# Redesigning an antibody Fv against ThiS

The target is the thiamine biosynthesis protein ThiS from Levilactobacillus namurensis.

Target sequence: MLTINGEPAATATGTTILALLTARHTPIEHLVVEVNGQIIHHTDFATTTLQTDDQVEIITFVGGGR

Starting Fv, with VH and VL each numbered sequentially: VH: QVQLVQSGAEVKKPGSSVKVSCKASGGSINDYAISWVRQAPGQGLEWMGWIVPKYEFTNYAQKFQGRVIITADESSNTAYMELNSLKSEDTAVYYCAKSGEDPDRGYEYYYESEFHIWGQGTMVTVSS VL: DIVLTQTPLSLPVSLGDQASISCRSSQSDEDDGFTSDLHWYLQKPGQSPKLLIYKNSNRASGVPDRFSGSGSGTDFTLKISRVEAEDLGVYFCSQNDYSPRITFGAGTKLELK

Predicted structure:
């Protein structure tokens, strides 16, 4: 089963990373995506497809607050 | 204890590029973020950008977007700042600096923006 | 980008004086719940900057308690209760936005009268 940040996801096989992030309304400019431990660069989001049992990690970088 | 040691002074001609190194010791460069800050003679501090080496994530000040490239090499434990298309107003001391230790908090990385450790500075002089 | 305005730009003092340095931020609203922290540095001639105060009011390691930071929102203050010779130099405030991008104030030179 495809997982996103450790949680099962019902995302269809063949969905691109860009389509996944768009469907989740996730702002892209502050994040990195890893698929199975591999960093996927922003220029590859539209062409990288997700497969069954992929482990997707979406990591967000923001300025620290108090 | 983490220390940041920078490469030596450089003299460059206008239109050329410079690449300054910042070697970390006392810890892995992948454990924190590295910023680059410059200071022209007699002037204030100017943040240029940062890298989170573990994730190859960079962010640049708008003024330097398109001219600066910040990279890191885990195997040498070194961060780099490359500034292209140099002009005389790029004459400055260039510092690398480490933010506070930021424990990885799951899927949100909170960048701590205070700079606890600074390199010694690298003078870059751009003159014809 | 945030603009930080420091006042005064030059602060002449006698040793033993109380000193107060202001930093005002152009970014008064950090929407989406984000809160920017303000930091203070001292730079002595020929040296790298050194962190004094972080996250508005926390003293960095080894910083004497005569230094205090305060403020919130857009208005921040660094105070030195009794200036010593080792306190002379240029003081910078800094702050980040959400991205993050970091801005420094222009500096305040603390110098003898």
């Amino acid at each position: 089963m495809l997982t996103i940040n450790g949680e099962p996801a019902a995302t269809a096989t063949g969905t691109t990373i860009l389509a996944l992030l768009t469907a989740r309304h996730t702002p892209i400019e502050h994040l990195v995506v890893e698929v199975n431990g591999q960093i996927i660069h922003h220029t590859d989001f539209a062409t990288t497809t997700l497969q069954t049992d992929d482990q997707v990690e979406i990591i967000t970088f923001v300025g620290g607050g108090r | 204890q983490v220390q940041l040691v920078q490469s030596g002074a450089e003299v460059k001609k206008p239109g050329s590029s410079v690449k300054v190194s910042c070697k970390a010791s006392g810890g892995s460069i992948n454990d924190y973020a590295i910023s680059w800050v410059r200071q022209a003679p007699g002037q204030g501090l100017e943040w240029m950008g940062w890298i989170v080496p573990k994730y190859e994530f960079t962010n640049y000040a708008q003024k330097f977007q398109g001219r600066v490239i910040i990279t890191a090499d885990e195997s040498s434990n070194t961060a780099y700042m490359e500034l292209n298309s140099l002009k005389s107003e790029d004459t400055a001391v260039y510092y690398c600096a480490k933010s506070g230790e930021d424990p990885d908090r799951g899927y949100e990385y909170y960048y701590e923006s205070e700079f606890h450790i600074w390199g010694q500075g690298t003078m870059v002089t751009v003159s014809s | 980008d945030i603009v930080l305005t420091q006042t005064p730009l030059s602060l002449p003092v006698s040793l033993g004086d109380q000193a107060s340095i202001s930093c005002r931020s152009s970014q008064s609203d950090e929407d989406d719940g984000f809160t920017s922290d303000l930091h203070w540095y001292l730079q002595k001639p020929g040296q790298s900057p050194k962190l004094l105060i972080y996250k508005n009011s926390n003293r960095a390691s080894g910083v004497p308690d005569r230094f205090s930071g305060s403020g919130s929102g857009t208005d921040f203050t660094l105070k030195i209760s009794r200036v010593e010779a080792e306190d002379l130099g240029v003081y910078f405030c800094s702050q980040n936005d959400y991205s993050p991008r970091i801005t420094f104030g222009a500096g305040t030179k603390l110098e003898l009268k």

All structures and binding outcomes here are computed predictions, untested by experiment.

## Step 1: VH Tyr111Met and VL Asn96Ile

Predicted affinity is higher, and this pair becomes the running best. VH Met111 keeps the tyrosine's backbone hydrogen bond to target Val62, drops the one to Gly64, and now rests against Phe61. VL Ile96 sits against target Gly63, which the asparagine only grazed. Better nonpolar packing is a plausible reason, though either substitution could be responsible.

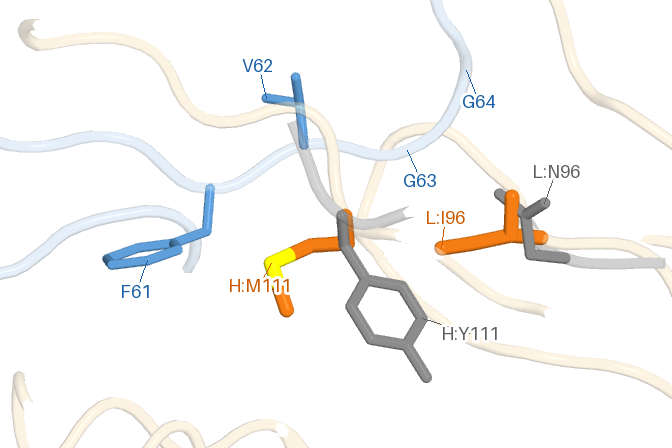
VH Tyr111Met and VL Asn96Ile beside target Phe61 to Gly64, with old side chains gray, new ones orange and target residues blue. Throughout, dashed lines are the polar contacts of just the one model drawn; the discussion ignores those that don't recur across predictions.

## Step 2: VH Phe57Asn/Met111Phe and VL Phe34Met/Pro100Lys

This variant ranks far lower, with no reliable binding pose, and is dropped. In the running best, VH Phe57 covers target His30, Val32 and Phe61, while VL Pro100 meets target Phe61 and Val62. A small amide and a charged lysine probably suit this largely hydrophobic patch poorly, although the other substitutions may contribute.

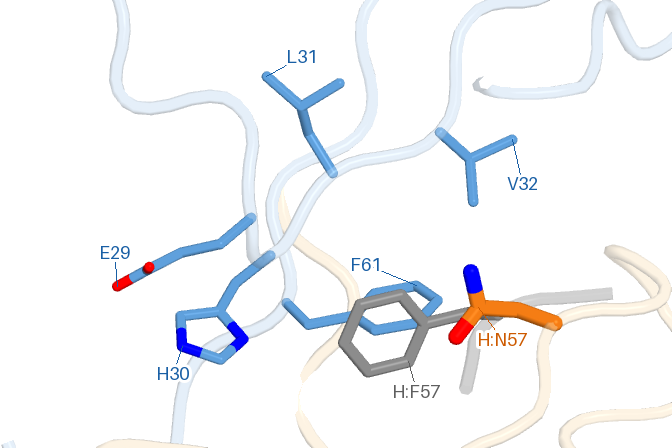
VH Phe57Asn near target His30, Val32 and Phe61.

## Step 3: VH Glu56Thr/Tyr107Asn

Predicted affinity is much lower, so the running best stays. VH Glu56 had touched target Ile39 and hydrogen-bonded to His41. VH Tyr107 had lain against target Asn5 and Glu57 while its backbone bonded to Thr60. The shorter replacements may not reach these partners, but the modelled complex is too uncertain to tell.

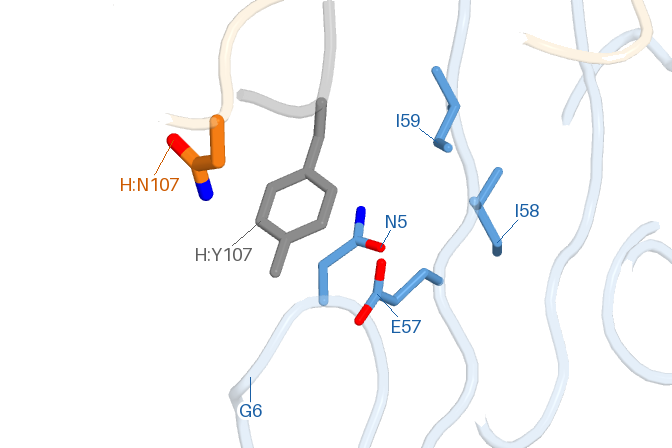
VH Tyr107Asn, laid onto the earlier design's pose, near target Asn5 and Glu57.

## Step 4: VL Ile96Val/Tyr98Gly

The ranking is essentially unchanged, and the pair is not kept. VL Val96 meets target Gly63 as isoleucine did. VL Tyr98 had contacted target His30 and Val62 and bonded to the Gly63 backbone, whereas glycine only brushes His30. Losing the ring at so little apparent cost suggests that it is dispensable.

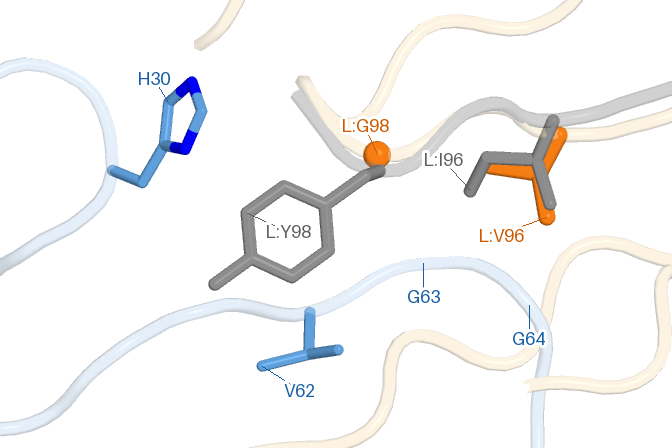
VL Ile96Val/Tyr98Gly with target His30 and Val62 to Gly64.

## Step 5: VH Tyr110Arg and VL Phe34Gly/Ser99Asp

This design ranks about level with the running best, which stays. VH Arg110 trades the tyrosine's packing against target Val62, Gly64 and Gly65 for a hydrogen bond to the Gly63 backbone. VL Asp99 adds packing against target His30, while VL Gly34 gives up the phenylalanine's faint contacts. Gains and losses may cancel.

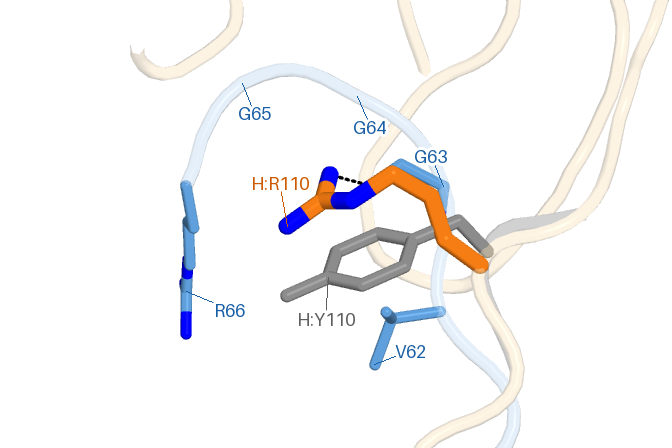
VH Tyr110Arg alongside target Val62 to Arg66.

## Step 6: VH Asp104Leu/Tyr110Arg and VL Tyr98Glu

The combination ranks higher and is carried forward. This time VH Arg110 retains the tyrosine's contact with target Val62, reaches Arg66 and hydrogen-bonds to the Gly64 backbone. Arginine's long, hydrogen-donating side chain is a reasonable match for the exposed carbonyls of a glycine-rich tail.

VH Leu104 grazes target Ile59, where aspartate had no lasting contact, and VL Glu98 keeps only a light touch on target His30. Since VH Arg110 also appeared in the neutral step 5, the gain cannot be assigned to it alone.

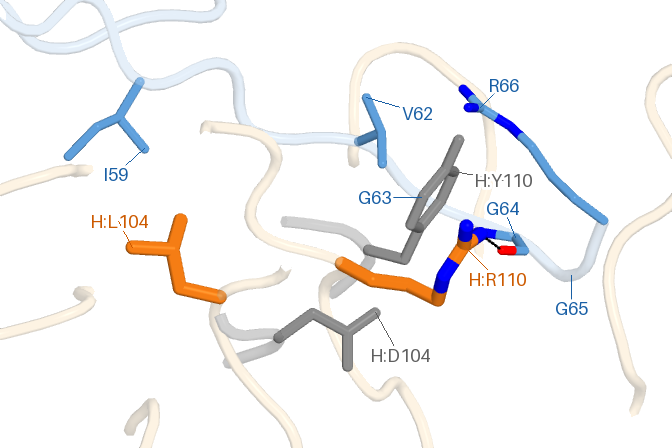
VH Asp104Leu/Tyr110Arg with target Ile59 and Val62 to Arg66.

## Step 7: VH Val52Asp and VL Ile96His

Predicted affinity is far lower, and both substitutions are discarded. VH Asp52 loses the valine's contact with target Phe61, which VH Trp50 now meets. VL His96 sits against target Gly64 instead of Gly63, and VH Met111 loses its backbone bond to target Val62. A charge beside the phenyl ring is a likely problem, though the histidine could also disturb the fit.

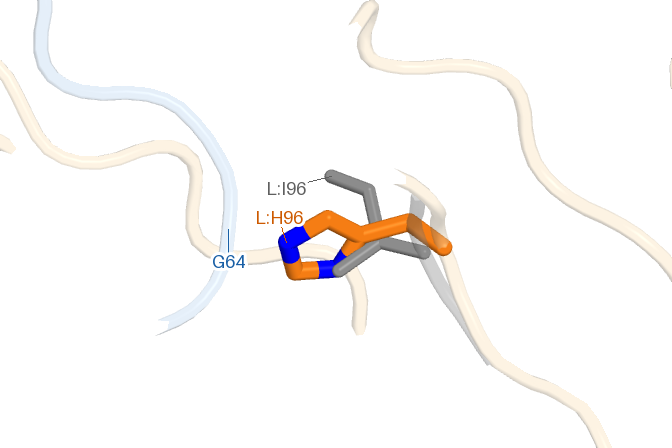
VL Ile96His near target Gly64, with the old binder laid onto the new pose.

## Step 8: VH Tyr55Asn/Glu56Asp/Leu104Ile and VL Phe34Tyr

Ranking far lower, this variant is set aside. It has no dependable pose, so only the old contacts offer clues. VH Tyr55 had spanned target Val32, Glu34, Ile59 and Phe61, with VH Glu56 against target Ile39. Asparagine cannot cover as much surface as an aromatic ring, which may account for part of the loss.

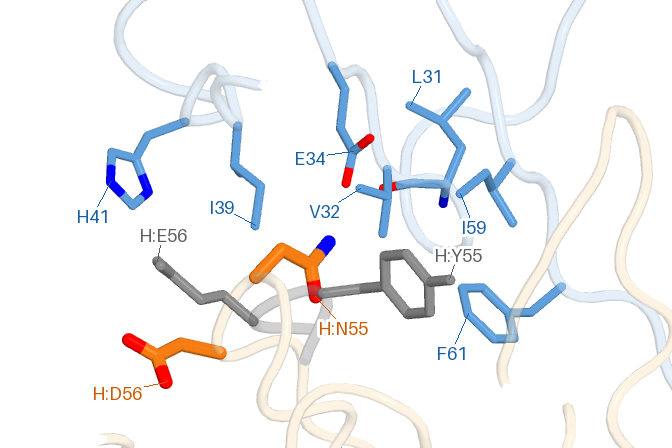
VH Tyr55Asn/Glu56Asp near target Val32, Glu34, Ile39, Ile59 and Phe61.

## Step 9: VH Tyr109Phe and VL Glu30Leu/Pro100Leu

Predicted affinity holds about steady, leaving the running best in place. VH Phe109 preserves the backbone bonds to target Thr60 and Val62 and the packing against Phe61, none of which requires a hydroxyl. VL Leu100 adds target His30 to the proline's contacts, while VL position 30 has no stable contact before or after.

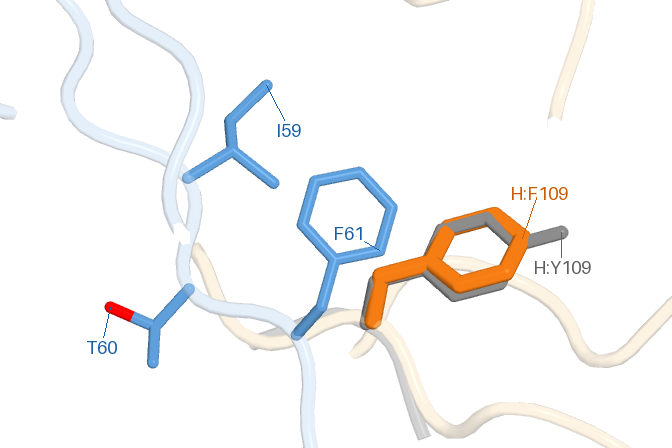
VH Tyr109Phe beside target Ile59, Thr60 and Phe61.

## Step 10: VH Gly106Pro and VL Glu30Leu/Asp97Gln/Ser99Asp

This set ranks higher and becomes the running best. Where VL Ser99 made a backbone hydrogen bond to target His30, aspartate both hydrogen-bonds and packs there, and a carboxylate is a natural partner for histidine. VL Gln97 only skims target Gly63 and Gly64, but neighboring VL Glu98 gains a backbone bond to target Gly63.

Neither VH Pro106 nor VL Leu30 makes a lasting contact, though proline might stiffen the VH CDR3 loop. VL Asp99 and Leu30 each appeared in a neutral variant earlier, so the credit belongs to the set.

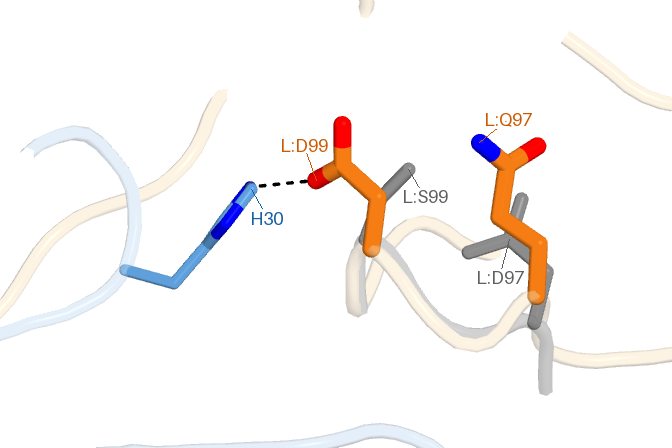
VL Asp97Gln/Ser99Asp near target His30.

## Step 11: VH Tyr109Phe and VL Pro100Leu

Predicted affinity is lower, and the pair is not adopted. VH Phe109 keeps the tyrosine's contacts, and VL Leu100 adds target Phe61. However, VL Glu98 loses its backbone bond to target Gly63, and VL Asp99 no longer packs against target His30. Both substitutions were tolerated in step 9, so the remodelled VL CDR3 loop may depend more on proline's constraint.

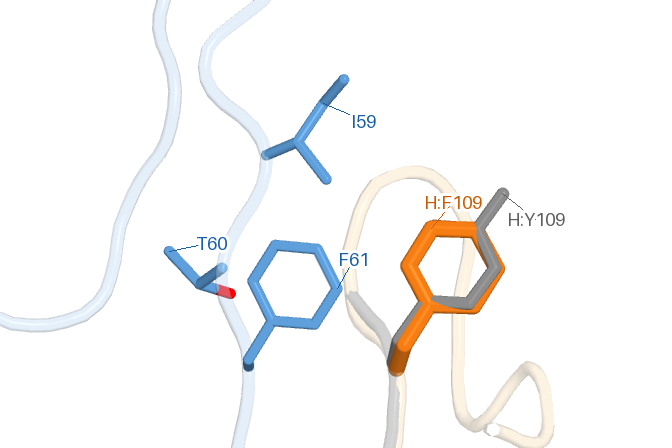
VH Tyr109Phe with target Ile59 to Phe61.

## Step 12: VL Asp29Leu/Asp37Tyr/Pro100Leu

The design ranks lower and is rejected. VL Tyr37 settles against target Gly64, which aspartate only brushed, and VL Leu29 makes no stable contact. VL Leu100 again reaches target Phe61, and the same VL Glu98 and Asp99 contacts disappear, along with VL Ile96's contact with target Gly63. The repeat points toward the missing proline without isolating it.

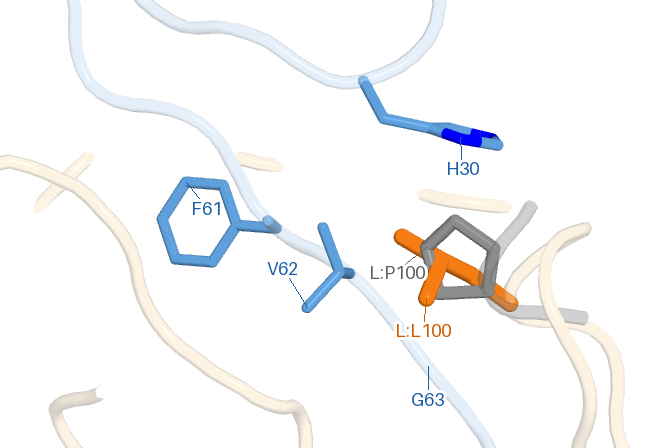
VL Pro100Leu among target His30, Phe61, Val62 and Gly63.

## Step 13: VH Tyr55His and VL Thr35Ser/Ser99 position Asp99Gly/Pro100Asp

Predicted affinity is much lower, no trustworthy pose emerges, and the running best stands. VH Tyr55 had covered target Ile59 and Phe61, VL Asp99 had bonded to target His30, and VL Pro100 had rested on target His30 and Val62. More polar groups on hydrophobic surface, together with a looser loop, could explain the drop.

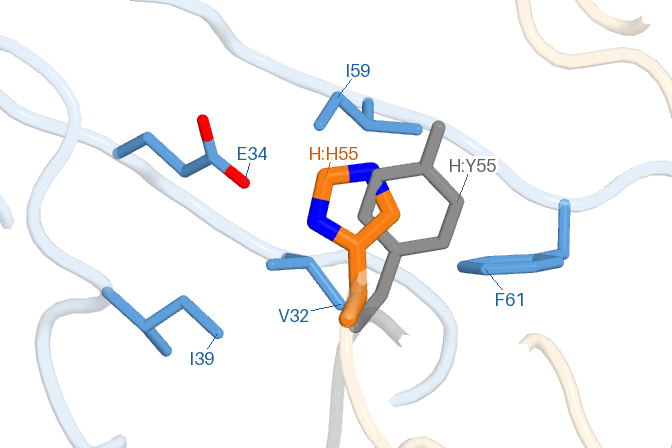
VH Tyr55His near target Val32, Ile59 and Phe61.

## Step 14: VH Phe57Trp and VL Gly33Gln/Ile96Gln

These substitutions rank lower and are left behind. VH Trp57 still covers target His30, Val32 and Phe61, VL Gln96 still meets target Gly63, and VL Gln33 newly grazes target Arg66. The contacts do not explain the decline.

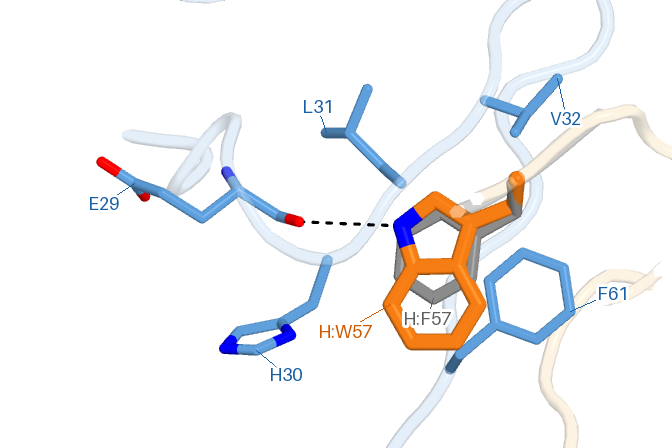
VH Phe57Trp beside target His30, Val32 and Phe61.

## Step 15: VH Tyr109Gln and VL Phe34Trp

Predicted affinity is lower, so the running best is retained. VH Gln109 keeps the backbone bonds and still touches target Ile59 and Phe61. VL Trp34 lies against target Gly65, whereas phenylalanine skimmed Arg66. Lost contacts hardly account for this result, but glutamine may be a poorer partner than an aromatic ring for those hydrophobic side chains.

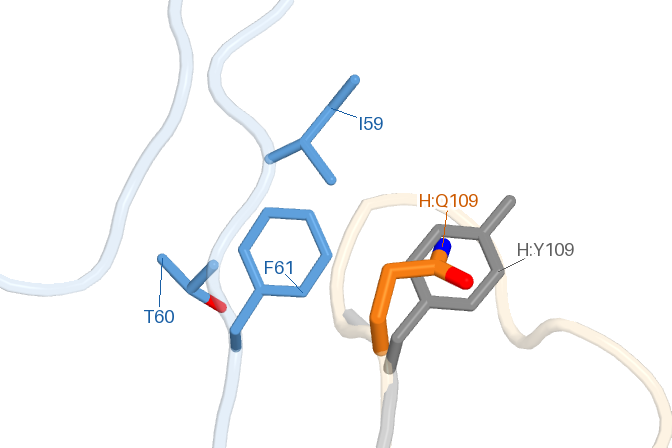
VH Tyr109Gln next to target Ile59, Thr60 and Phe61.

## The final design

The overall best is the design from step 10, carrying VH Asp104Leu/Gly106Pro/Tyr110Arg/Tyr111Met and VL Glu30Leu/Asn96Ile/Asp97Gln/Tyr98Glu/Ser99Asp. It ranks far higher than the start, and its interface is predicted with moderate confidence.

Final sequence: VH: QVQLVQSGAEVKKPGSSVKVSCKASGGSINDYAISWVRQAPGQGLEWMGWIVPKYEFTNYAQKFQGRVIITADESSNTAYMELNSLKSEDTAVYYCAKSGEDPLRPYEYRMESEFHIWGQGTMVTVSS VL: DIVLTQTPLSLPVSLGDQASISCRSSQSDLDDGFTSDLHWYLQKPGQSPKLLIYKNSNRASGVPDRFSGSGSGTDFTLKISRVEAEDLGVYFCSQIQEDPRITFGAGTKLELK

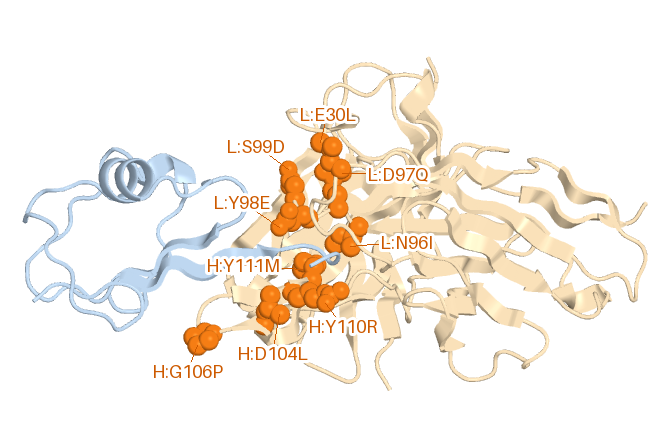
The final complex, with the target pale blue, the binder pale orange and side chains that differ from the start as orange spheres.

## What ThiS wants from a binder

The predictions favor a VH CDR3 that pairs backbone to backbone with target Thr60 and Val62, here through VH Tyr107, Tyr109 and Met111. Beside it, they favor nonpolar cover for target Val32, Ile59 and especially Phe61, supplied by VH Val52 and the rings of VH Tyr55, Phe57 and Tyr109.

Around that core, acidic side chains suit the final model: VH Glu56 hydrogen-bonds to target His41, VL Asp99 bonds to target His30, and VL Asp32 and Glu98 form salt bridges with target Arg66. An aliphatic residue at VL 96 fits against target Gly63, and VL Pro100 appears to support the final loop shape.

The predictions argue against small polar or charged replacements at VH 52, 55, 57 and 107, and against charge at VL 100. Every large drop involves such a change, though always alongside other substitutions.